# A Helical Miniprotein on the Strand Face of a YwqK-Family Antitoxin

## The starting design and how it sits

The target is a YwqK-family antitoxin from Fusobacterium, annotated as part of a toxin-antitoxin system. The binder is a minibinder, a single small chain of 69 residues.

Target sequence: MKKLLLGLFLISSVLTFTAERVVKMENAYVDDKGIVYVIGEKTPFTGIVENYKVPPISEGDSVLEGKIPFKNGVIEGSSKLYYPSGKLASVATFKNGKVEGVQKDYYENGKIKREISHKNGLVDGVSKLYYPNGKVQNETTHRKGVPDGTSKTYYENGKLLVEVTYKNGVEDGINVIYYENGNIEYEKNVTDNGMTIYEKRYHSSGKLDFEATYKNRKLDGAVKKYGENGEVIQELIYKNGVRVK

Starting binder sequence: MDKDKLSPLDYIVASPSLFEEEDEEQKEAKKEYKKLKKAGKLNSATIKKLAGILMFSPTSNKIYKEMKK

Modelled complex:
Amino acid sequence: MKKLLLGLFLISSVLTFTAERVVKMENAYVDDKGIVYVIGEKTPFTGIVENYKVPPISEGDSVLEGKIPFKNGVIEGSSKLYYPSGKLASVATFKNGKVEGVQKDYYENGKIKREISHKNGLVDGVSKLYYPNGKVQNETTHRKGVPDGTSKTYYENGKLLVEVTYKNGVEDGINVIYYENGNIEYEKNVTDNGMTIYEKRYHSSGKLDFEATYKNRKLDGAVKKYGENGEVIQELIYKNGVRVK
Amino acid sequence: MDKDKLSPLDYIVASPSLFEEEDEEQKEAKKEYKKLKKAGKLNSATIKKLAGILMFSPTSNKIYKEMKK
Repeated sequence: MKKLLLGLFLISSVLTFTAERVVKMENAYVDDKGIVYVIGEKTPFTGIVENYKVPPISEGDSVLEGKIPFKNGVIEGSSKLYYPSGKLASVATFKNGKVEGVQKDYYENGKIKREISHKNGLVDGVSKLYYPNGKVQNETTHRKGVPDGTSKTYYENGKLLVEVTYKNGVEDGINVIYYENGNIEYEKNVTDNGMTIYEKRYHSSGKLDFEATYKNRKLDGAVKKYGENGEVIQELIYKNGVRVK
Repeated sequence: MDKDKLSPLDYIVASPSLFEEEDEEQKEAKKEYKKLKKAGKLNSATIKKLAGILMFSPTSNKIYKEMKK
């Protein structure tokens, strides 16, 4: 008898302190410092706020409803958004008010729509967009909220469509558009911190069609058109944006 | 704040041109991109078309169209 009561007391104490509190959005408010409270209470809220209405991210999307966790009035833990149908639309993790880790967004049919990597509230790491057929549409590497490394767009069949190289948020290096057959359609090489740009254009056969050079954002050098045998069929000369030949 | 910028065209549309200036075709392509993105109607065909306008230099593109075929 006493041993059972002691066991129940200890279990009860643990269960009492582990229960999560859930309140509806209508019974909570945010103060001028961004801290969440329950109406009529003086202690910052710890628990889950439900029925949280969120404007749609994209035009044509439904208004989403959230279940948002708080610790001492600050968003903390796994936040979930739902379509009006009740299906999961988004999940993100927050640490001390800042998004952390991979946010996953879903189409209403349950297929993955986006994966967005975060570190300390900023987009950081690889992020992906998906076509409705489940294949990757975009894949971009970010660092501290800006693209840094490669950004790729794919055809629905998984072949590469666009590739852009970034350095600290700015285009740098080779940038390409591909034909669906895998041949390069357009190539832009951004050098000298964006001050020198080389452009090439290709036929779907892979043969060079056209090239031009920019310096200081203006045409500078030869602008060439090529024939089907690789011969130069027309050439113009520019200097500082002005045709000189 | 700019969590909706995840693709090359997202950044190109939001950025100043690397070239002298945008032409009217590029301005219209930026508007069309934003419209299609908001509507959730971007597919590879529309992305390819708009990339071919937005990634090209407008000045060299004008010359290319005028040169020998």

The binder lay across a broad patch of target strands and the loops at their edges. Its N-terminal loop set Leu6 against the target's Ile116 and Leu129, and helix 1 followed, with Tyr11 hydrogen-bonded to target His142. The loop after it placed Phe19 near the target's Lys188, Ile197 and Tyr214. Helix 3 ran over the middle of the patch, where Ile47 and Met55 met nonpolar target residues and Lys48 formed a salt bridge with target Glu185. Helix 4 closed the far side, with Tyr64 and Met67 on the target's Phe210 and Lys225.

Both the structures and the binding effects described here were computed, the effects by scoring modelled interfaces; nothing was measured. In each round, substitutions were made on the incumbent, the best design so far, and judged against it.

## The N-terminal loop, helix 1 and the start of helix 3

The first round combined leucine 6 to alanine with serine 44 to lysine. Leu6 packed on target Ile116 and Leu129, and its backbone hydrogen-bonded to target Thr140. Ser44, on helix 3, touched target Tyr155 and hydrogen-bonded to target Glu156. The pair was predicted to bind worse, and the incumbent stayed. Ala6 kept the backbone bond but met only target Asn138, while Lys44 kept Tyr155 and lost Glu156. Alanine is probably too small to fill leucine's nonpolar contact, though the two effects cannot be separated.

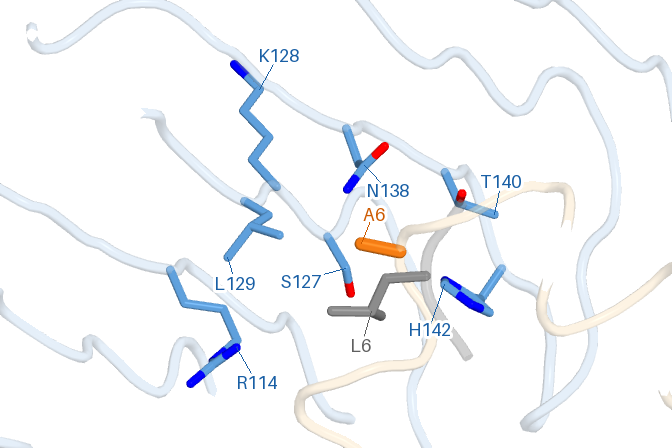
Leucine 6 to alanine, old side chain gray and new one orange, near the target's Leu129, Asn138 and Thr140 in blue. Here and below, any dashes link polar atoms that lie close in one sampled model; the text follows the consensus of the predictions, so the two can differ.

The second round paired proline 8 to alanine with phenylalanine 56 to tyrosine. Pro8, at the start of helix 1, packed on target Ser151, Val162 and Val164; Phe56, in the loop after helix 3, packed on target Tyr186 and Arg201. Predicted affinity was higher, and both substitutions were carried forward. Ala8 gained a backbone hydrogen bond to target Ser151 and rested on Val164 and Tyr166. Tyr56 added a hydrogen bond to target Glu185 and contact with Ile177. The extra polar contacts may have helped, but nothing here divides the credit.

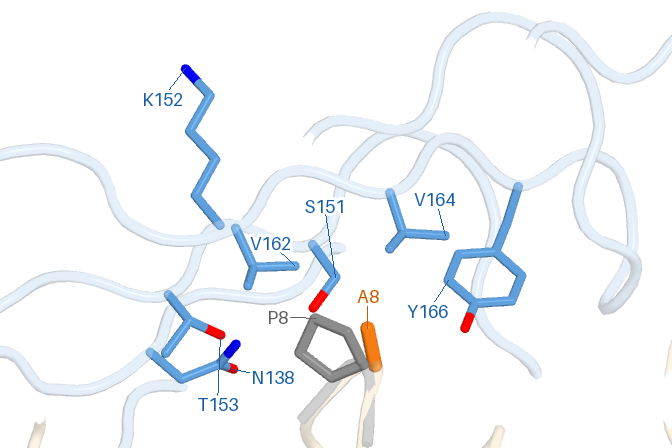
Proline 8 to alanine, beside the target's Ser151, Val162, Val164 and Tyr166.

## The loop at 56 and 57, and the end of helix 4

Next came tyrosine 56 to methionine with methionine 67 to glutamine. Tyr56 held the contacts just described, and Met67, near the end of helix 4, lay on target Phe210, Val223, Lys225, Gln234 and Leu236. Computed binding was essentially unchanged, so the incumbent stayed. Met56 lost its hold on target Glu185 and Ile177. Gln67 kept only Lys225 and Gln234, adding a hydrogen bond to the latter. That polar gain may have offset some of the lost nonpolar contact.

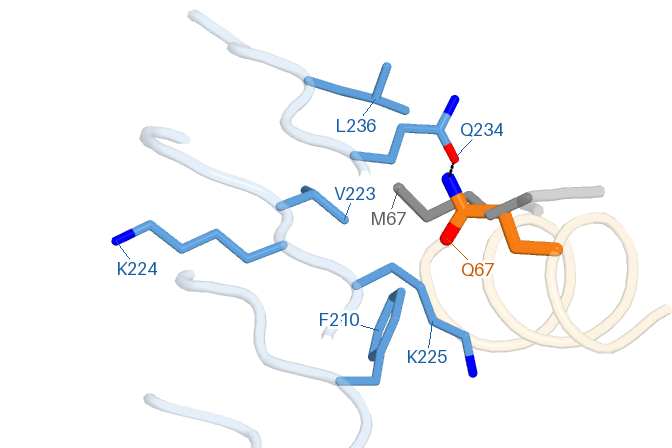
Methionine 67 to glutamine, facing the target's Phe210, Val223, Lys225, Gln234 and Leu236.

The fourth round changed serine 57 to aspartate. Ser57 hydrogen-bonded to target Tyr214, and its backbone to target Glu199. The prediction showed no real difference, and the substitution was not kept. Asp57 formed a salt bridge with target Lys188 but also sat close to Glu199, which carries the same charge. Attraction and repulsion plausibly cancelled. Nearby, binder Leu18 lost its contacts with target Glu171 and Ile197.

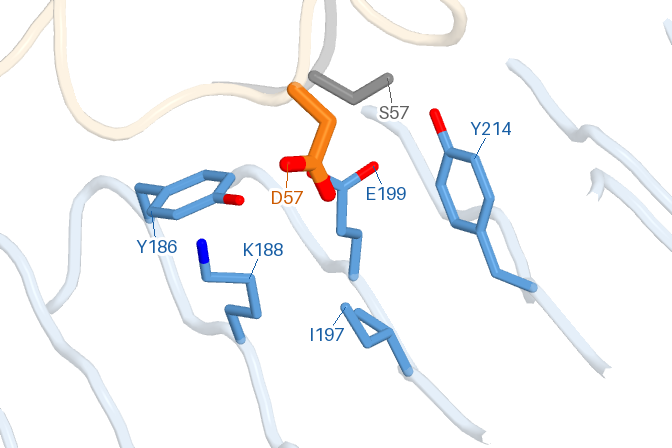
Serine 57 to aspartate, among the target's Lys188, Glu199 and Tyr214.

## The chain start, helix 2 and the start of helix 4

Lysine 3 to tyrosine was tried alone. Lys3, close to the chain's start, had no lasting contact with the target. The complex was predicted to be about as stable as before, and the incumbent was retained. Tyr3 hydrogen-bonded to target Gln103 and His118 and packed on Gln103 and Ile116. Why these new contacts brought no predicted gain is not evident from the model.

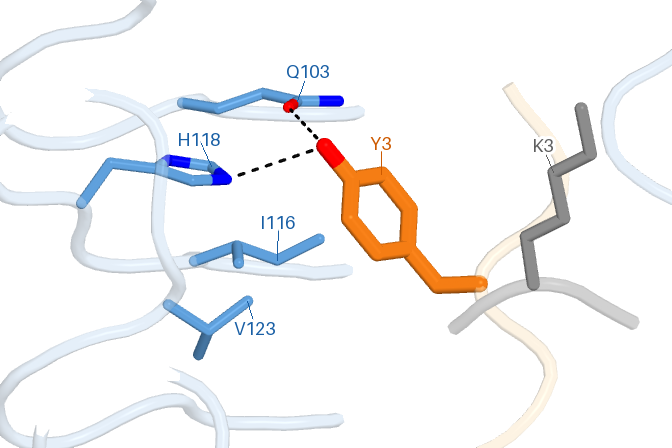
Lysine 3 to tyrosine, near the target's Gln103, Ile116 and His118.

The sixth round joined lysine 38 to alanine with asparagine 43 to glycine. Lys38, on helix 2, packed on target Ser58 and Glu59; Asn43, in the following loop, only grazed target Tyr131 and Glu156. Predicted affinity barely moved, and neither substitution was adopted. Ala38 merely skimmed Ser58 and Glu59, and Gly43 came near Glu156 alone, while the backbone of binder Leu42 gained a hydrogen bond to target Gln137. The trimmed side chains probably contributed little.

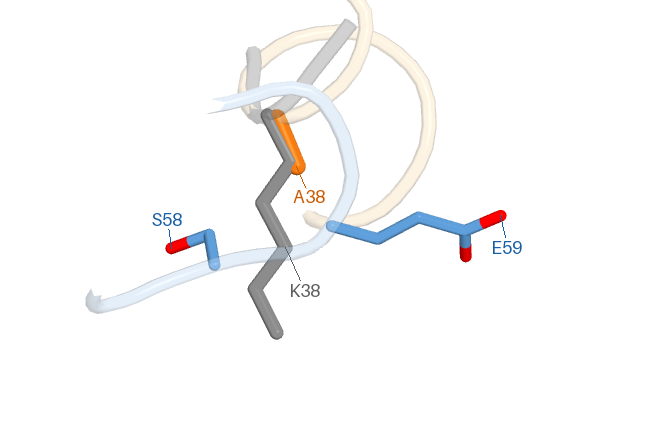
Lysine 38 to alanine, over the target's Ser58 and Glu59.

Threonine 59 to tryptophan followed. Thr59, on helix 4, packed on target Leu219. The variant was predicted to bind more weakly, and the incumbent held. Trp59 covered both Leu219 and Tyr214, yet binder Ser60 lost its side-chain hydrogen bond to Tyr214 and binder Asn61 lost contact with target Arg201. The large indole ring may have cost more in its neighbors' polar contacts than it earned itself.

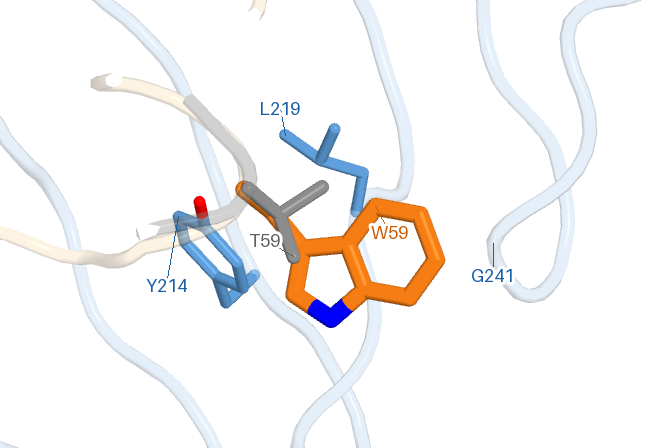
Threonine 59 to tryptophan, against the target's Tyr214 and Leu219.

## The loop at 18 and the N-terminal loop

The eighth round changed leucine 18 to lysine. Leu18 sat in the loop after helix 1, on target Glu171 and Ile197. Computed binding went up, and Lys18 was carried forward. Its backbone hydrogen-bonded to target Arg217, replacing a similar bond from binder Ser17, and binder Ser57 moved its side-chain hydrogen bond from target Tyr214 to Glu199. A positive charge may suit the surroundings of Glu171, but no salt bridge appeared, so the contacts explain the gain only weakly.

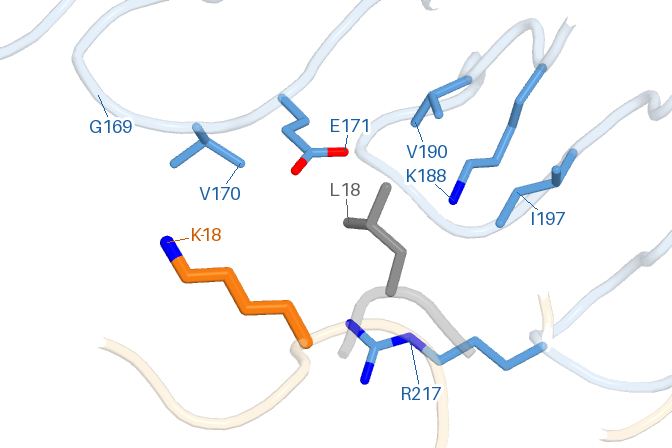
Leucine 18 to lysine, near the target's Glu171, Ile197 and Arg217.

Aspartate 4 to tryptophan was then combined with serine 7 to aspartate. Asp4 hydrogen-bonded to target Ser58, and Ser7 packed on target Asn138. The pair was predicted to destabilize the complex and was dropped. The binder shifted on the target: Trp4 reached Gln103 and His118, Asp7 had only slight contact with Leu129, and binder Leu6 lost both Leu129 and its backbone bond to Thr140. A charged side chain beside a leucine is a likely mismatch, though Trp4 may share the blame.

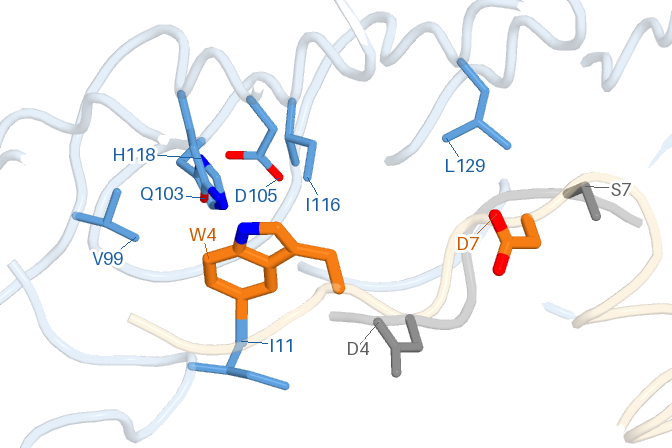
Aspartate 4 to tryptophan and serine 7 to aspartate, near the target's Gln103, His118 and Leu129.

## Helix 3, then the loops and helices around it

Glycine 52 to arginine was tested next. Gly52, on helix 3, lay close to target Ile177 without firm contact. The prediction was a near tie, and glycine stayed. Arg52 formed a salt bridge with target Glu185, and binder Lys48 gained a hydrogen bond to the backbone of target Tyr178. Since Lys48 already paired with Glu185, a second positive charge there may have added little.

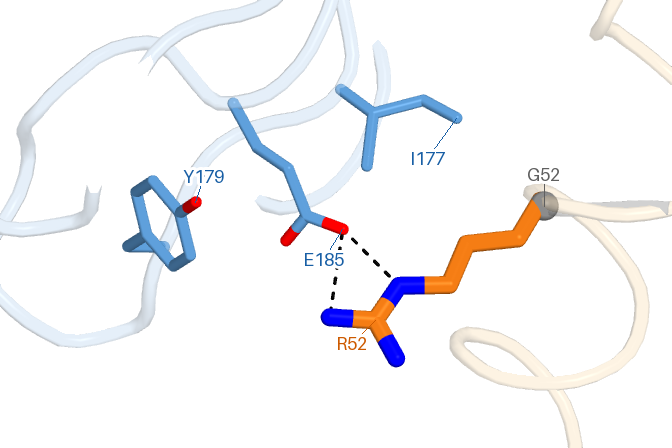
Glycine 52 to arginine, beside the target's Ile177 and Glu185.

The eleventh round combined serine 7 to lysine with threonine 59 to valine. Ser7 packed on target Asn138, and Thr59 on target Tyr214 and Leu219. Predicted affinity was far lower, and the incumbent stood. Lys7 turned to target Leu129, and Val59 kept only Leu219. Binder Ser44 and Tyr56 also lost hydrogen bonds to target Glu156 and Glu185. A charged lysine suits a nonpolar leucine poorly, but these modest changes do not account for so large a drop, nor show which substitution mattered more.

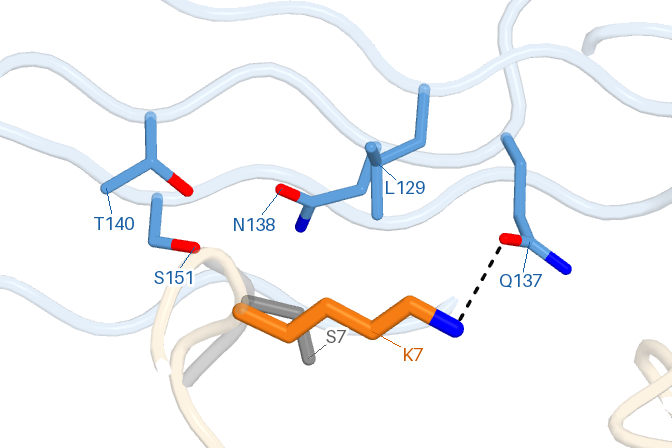
Serine 7 to lysine, near the target's Leu129 and Asn138.

Aspartate 4 to methionine and lysine 37 to asparagine came together. Asp4 still hydrogen-bonded to target Ser58, and Lys37, on helix 2, just brushed the same residue. The variant was predicted to bind about equally well, and the incumbent was unchanged. Met4 packed on target Ile116, and Asn37 found no lasting partner. Nonpolar contact may simply have replaced polar contact at position 4.

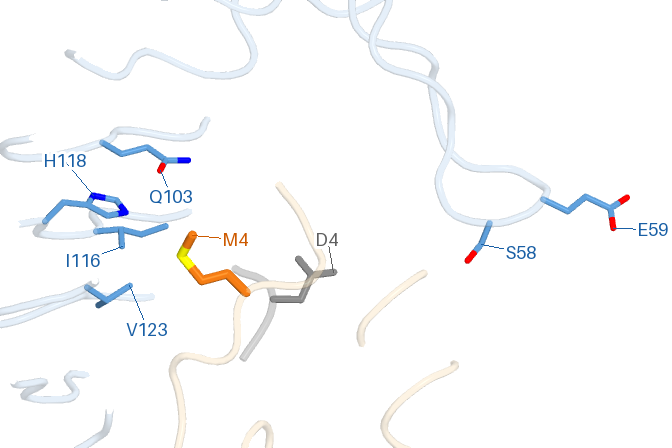
Aspartate 4 to methionine, with the target's Ser58 and Ile116.

## Helices 2 and 4, and the loop at 57

In the thirteenth round, lysine 38 became isoleucine and tyrosine 64 became phenylalanine. Lys38 now only skirted target Ser58, Glu59 and Gly60. Tyr64 packed on target Arg201, Asp209, Phe210 and Lys225 and hydrogen-bonded to Asp209. No meaningful change was predicted, and neither substitution was kept. Ile38 packed on Glu59; Phe64 lost the hydrogen bond but kept every packing contact. The aromatic ring may therefore matter more than the hydroxyl.

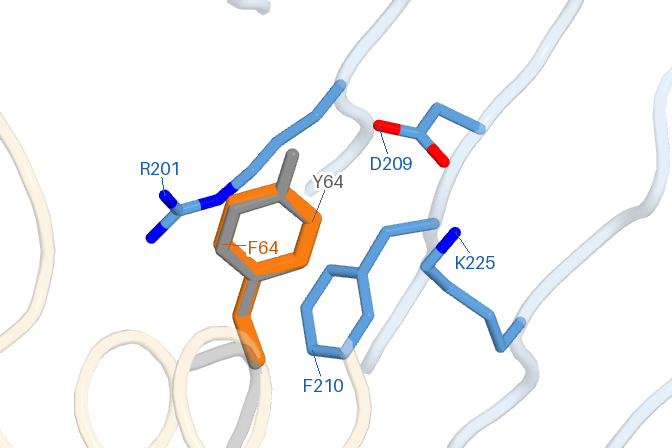
Tyrosine 64 to phenylalanine, on the target's Arg201, Asp209, Phe210 and Lys225.

Serine 57 to leucine was then joined with asparagine 61 to glutamate. Ser57 hydrogen-bonded to target Glu199 through both side chain and backbone and packed on Tyr214; Asn61, on helix 4, hydrogen-bonded to target Arg201. The pair was predicted to bind more tightly, and both joined the incumbent. Leu57 spread over target Lys188, Ile197, Glu199 and Tyr214, and Glu61 formed a salt bridge with Arg201, although binder Tyr56 lost its contacts with Glu185, Tyr186 and Arg201. Added nonpolar contact and paired opposite charges are the likely reasons, in unknown proportion.

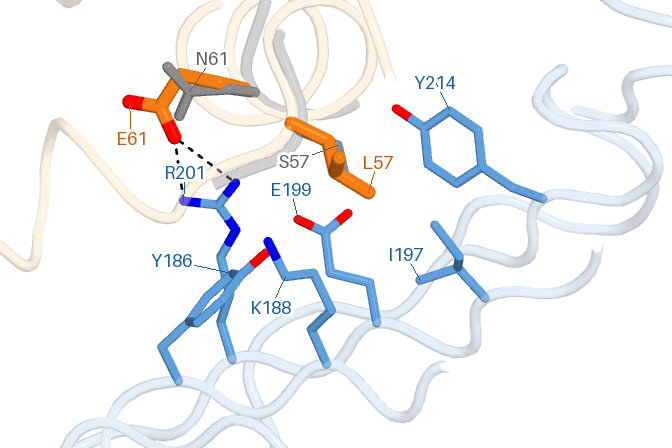
Serine 57 to leucine and asparagine 61 to glutamate, among the target's Lys188, Ile197, Glu199, Arg201 and Tyr214.

## The connecting loops, the helices and the chain start

Glutamate 20 to phenylalanine was paired with asparagine 43 to tryptophan. Glu20, in the loop after helix 1, packed on target Tyr214, while Asn43 made only passing contact with target Tyr131 and Glu156. Computed binding fell sharply, and the incumbent stayed. The model could not place this variant reliably on the target, so there are no dependable new contacts to read and no sound way to assign a cause.

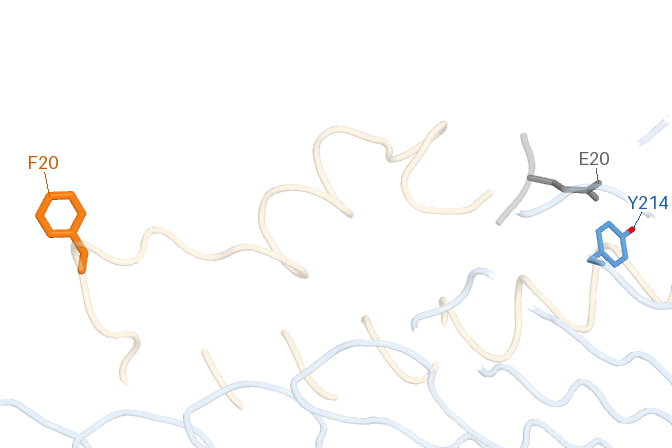
Glutamate 20 to phenylalanine, laid onto the earlier design's pose near the target's Tyr214.

The next round combined isoleucine 12 to asparagine with glycine 52 to methionine. Ile12, on helix 1, barely met target Glu171, and Gly52 barely met target Ile177. The pair was predicted to bind worse and was set aside. Asn12 hydrogen-bonded to target Asn138, and Met52 packed on Ile177, Glu185 and Tyr186, but the binder shifted and Leu6 lost Ile116, Leu129 and its bond to Thr140. Losing that nonpolar anchor probably outweighed the new contacts.

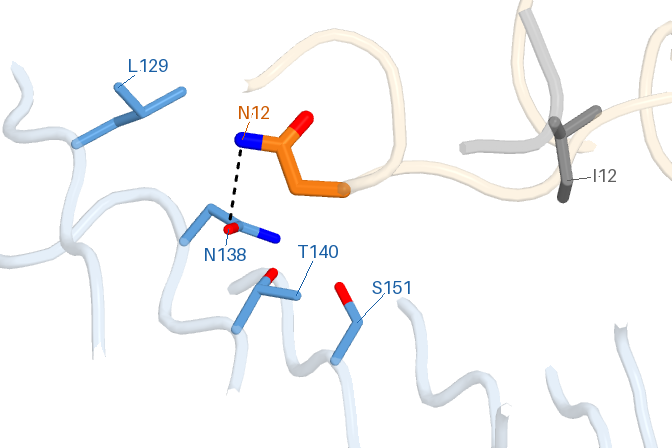
Isoleucine 12 to asparagine, the old binder laid onto the new pose, near the target's Asn138 and Thr140.

Serine 44 to proline and glutamate 61 to arginine followed. Ser44 packed on target Tyr155 and hydrogen-bonded to the backbone of Glu156; Glu61 held its salt bridge with target Arg201. The complex was predicted to be less stable, and the incumbent remained. Pro44 touched Tyr131, Tyr155 and Glu156 without the hydrogen bond, and Arg61 had no steady contact. Arginine cannot pair with a target arginine of like charge, a probable part of the loss.

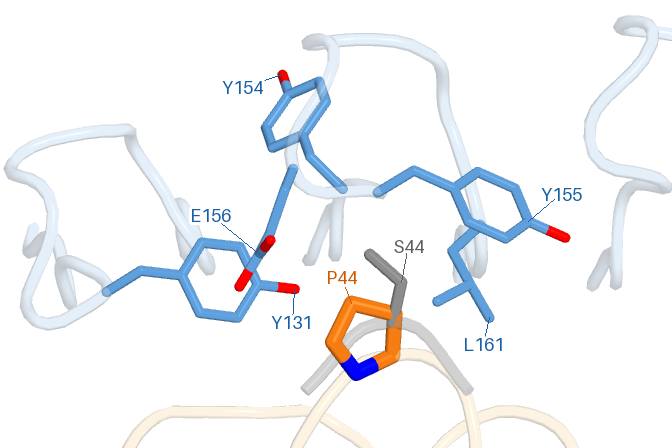
Serine 44 to proline, against the target's Tyr131, Tyr155 and Glu156.

The eighteenth round changed lysine 3 to leucine. Lys3 had slight contact with target Ile116. Predicted affinity was again much the same, and lysine stayed. Leu3 came near Gln103, Ile116, His118 and Val123 without settling firmly on any. Such loose contact would be expected to add little.

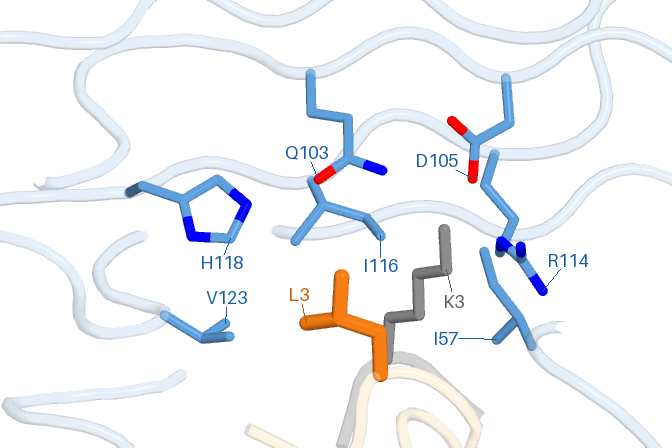
Lysine 3 to leucine, near the target's Gln103, Ile116, His118 and Val123.

## The best design, and what this target wants

The best design was the incumbent from the fourteenth round, carrying alanine 8, lysine 18, tyrosine 56, leucine 57 and glutamate 61. It was predicted to bind far better than the starting design.

Final binder sequence: MDKDKLSALDYIVASPSKFEEEDEEQKEAKKEYKKLKKAGKLNSATIKKLAGILMYLPTSEKIYKEMKK

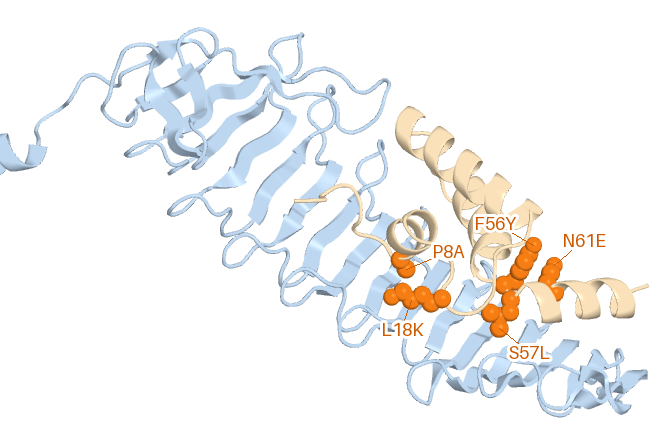
The whole final complex, target pale blue and binder pale orange, with the side chains that differ from the start as orange spheres.

The predictions favor a nonpolar anchor at binder position 6, where leucine meets the target's Ile116 and Leu129; variants that weakened this contact did worse, though always alongside another change. Position 7 favors small, uncharged serine, since both charged replacements came with losses. At position 57, leucine over the target's Ile197 and Tyr214 looks better than serine or aspartate, and at 61 an acidic residue facing target Arg201 is favored over arginine. Both readings come from paired substitutions. Position 18 gives the cleanest lesson: lysine, changed alone, was predicted to improve on leucine, even if the contacts only hint at why.

Serine at 44, able to hydrogen-bond to target Glu156, is the safer choice over lysine or proline. Threonine suits 59: tryptophan alone was worse, and valine failed in company. An aromatic ring at 64 seems sufficient with or without its hydroxyl. Positions 3, 4, 37 and 38 tolerated change, except when tryptophan at 4 accompanied aspartate at 7. Position 52 accepted arginine without benefit, while methionine there belonged to a losing pair. Above all, the predictions advise against bulk or charge that disturbs established contacts, because new contacts alone often brought no gain.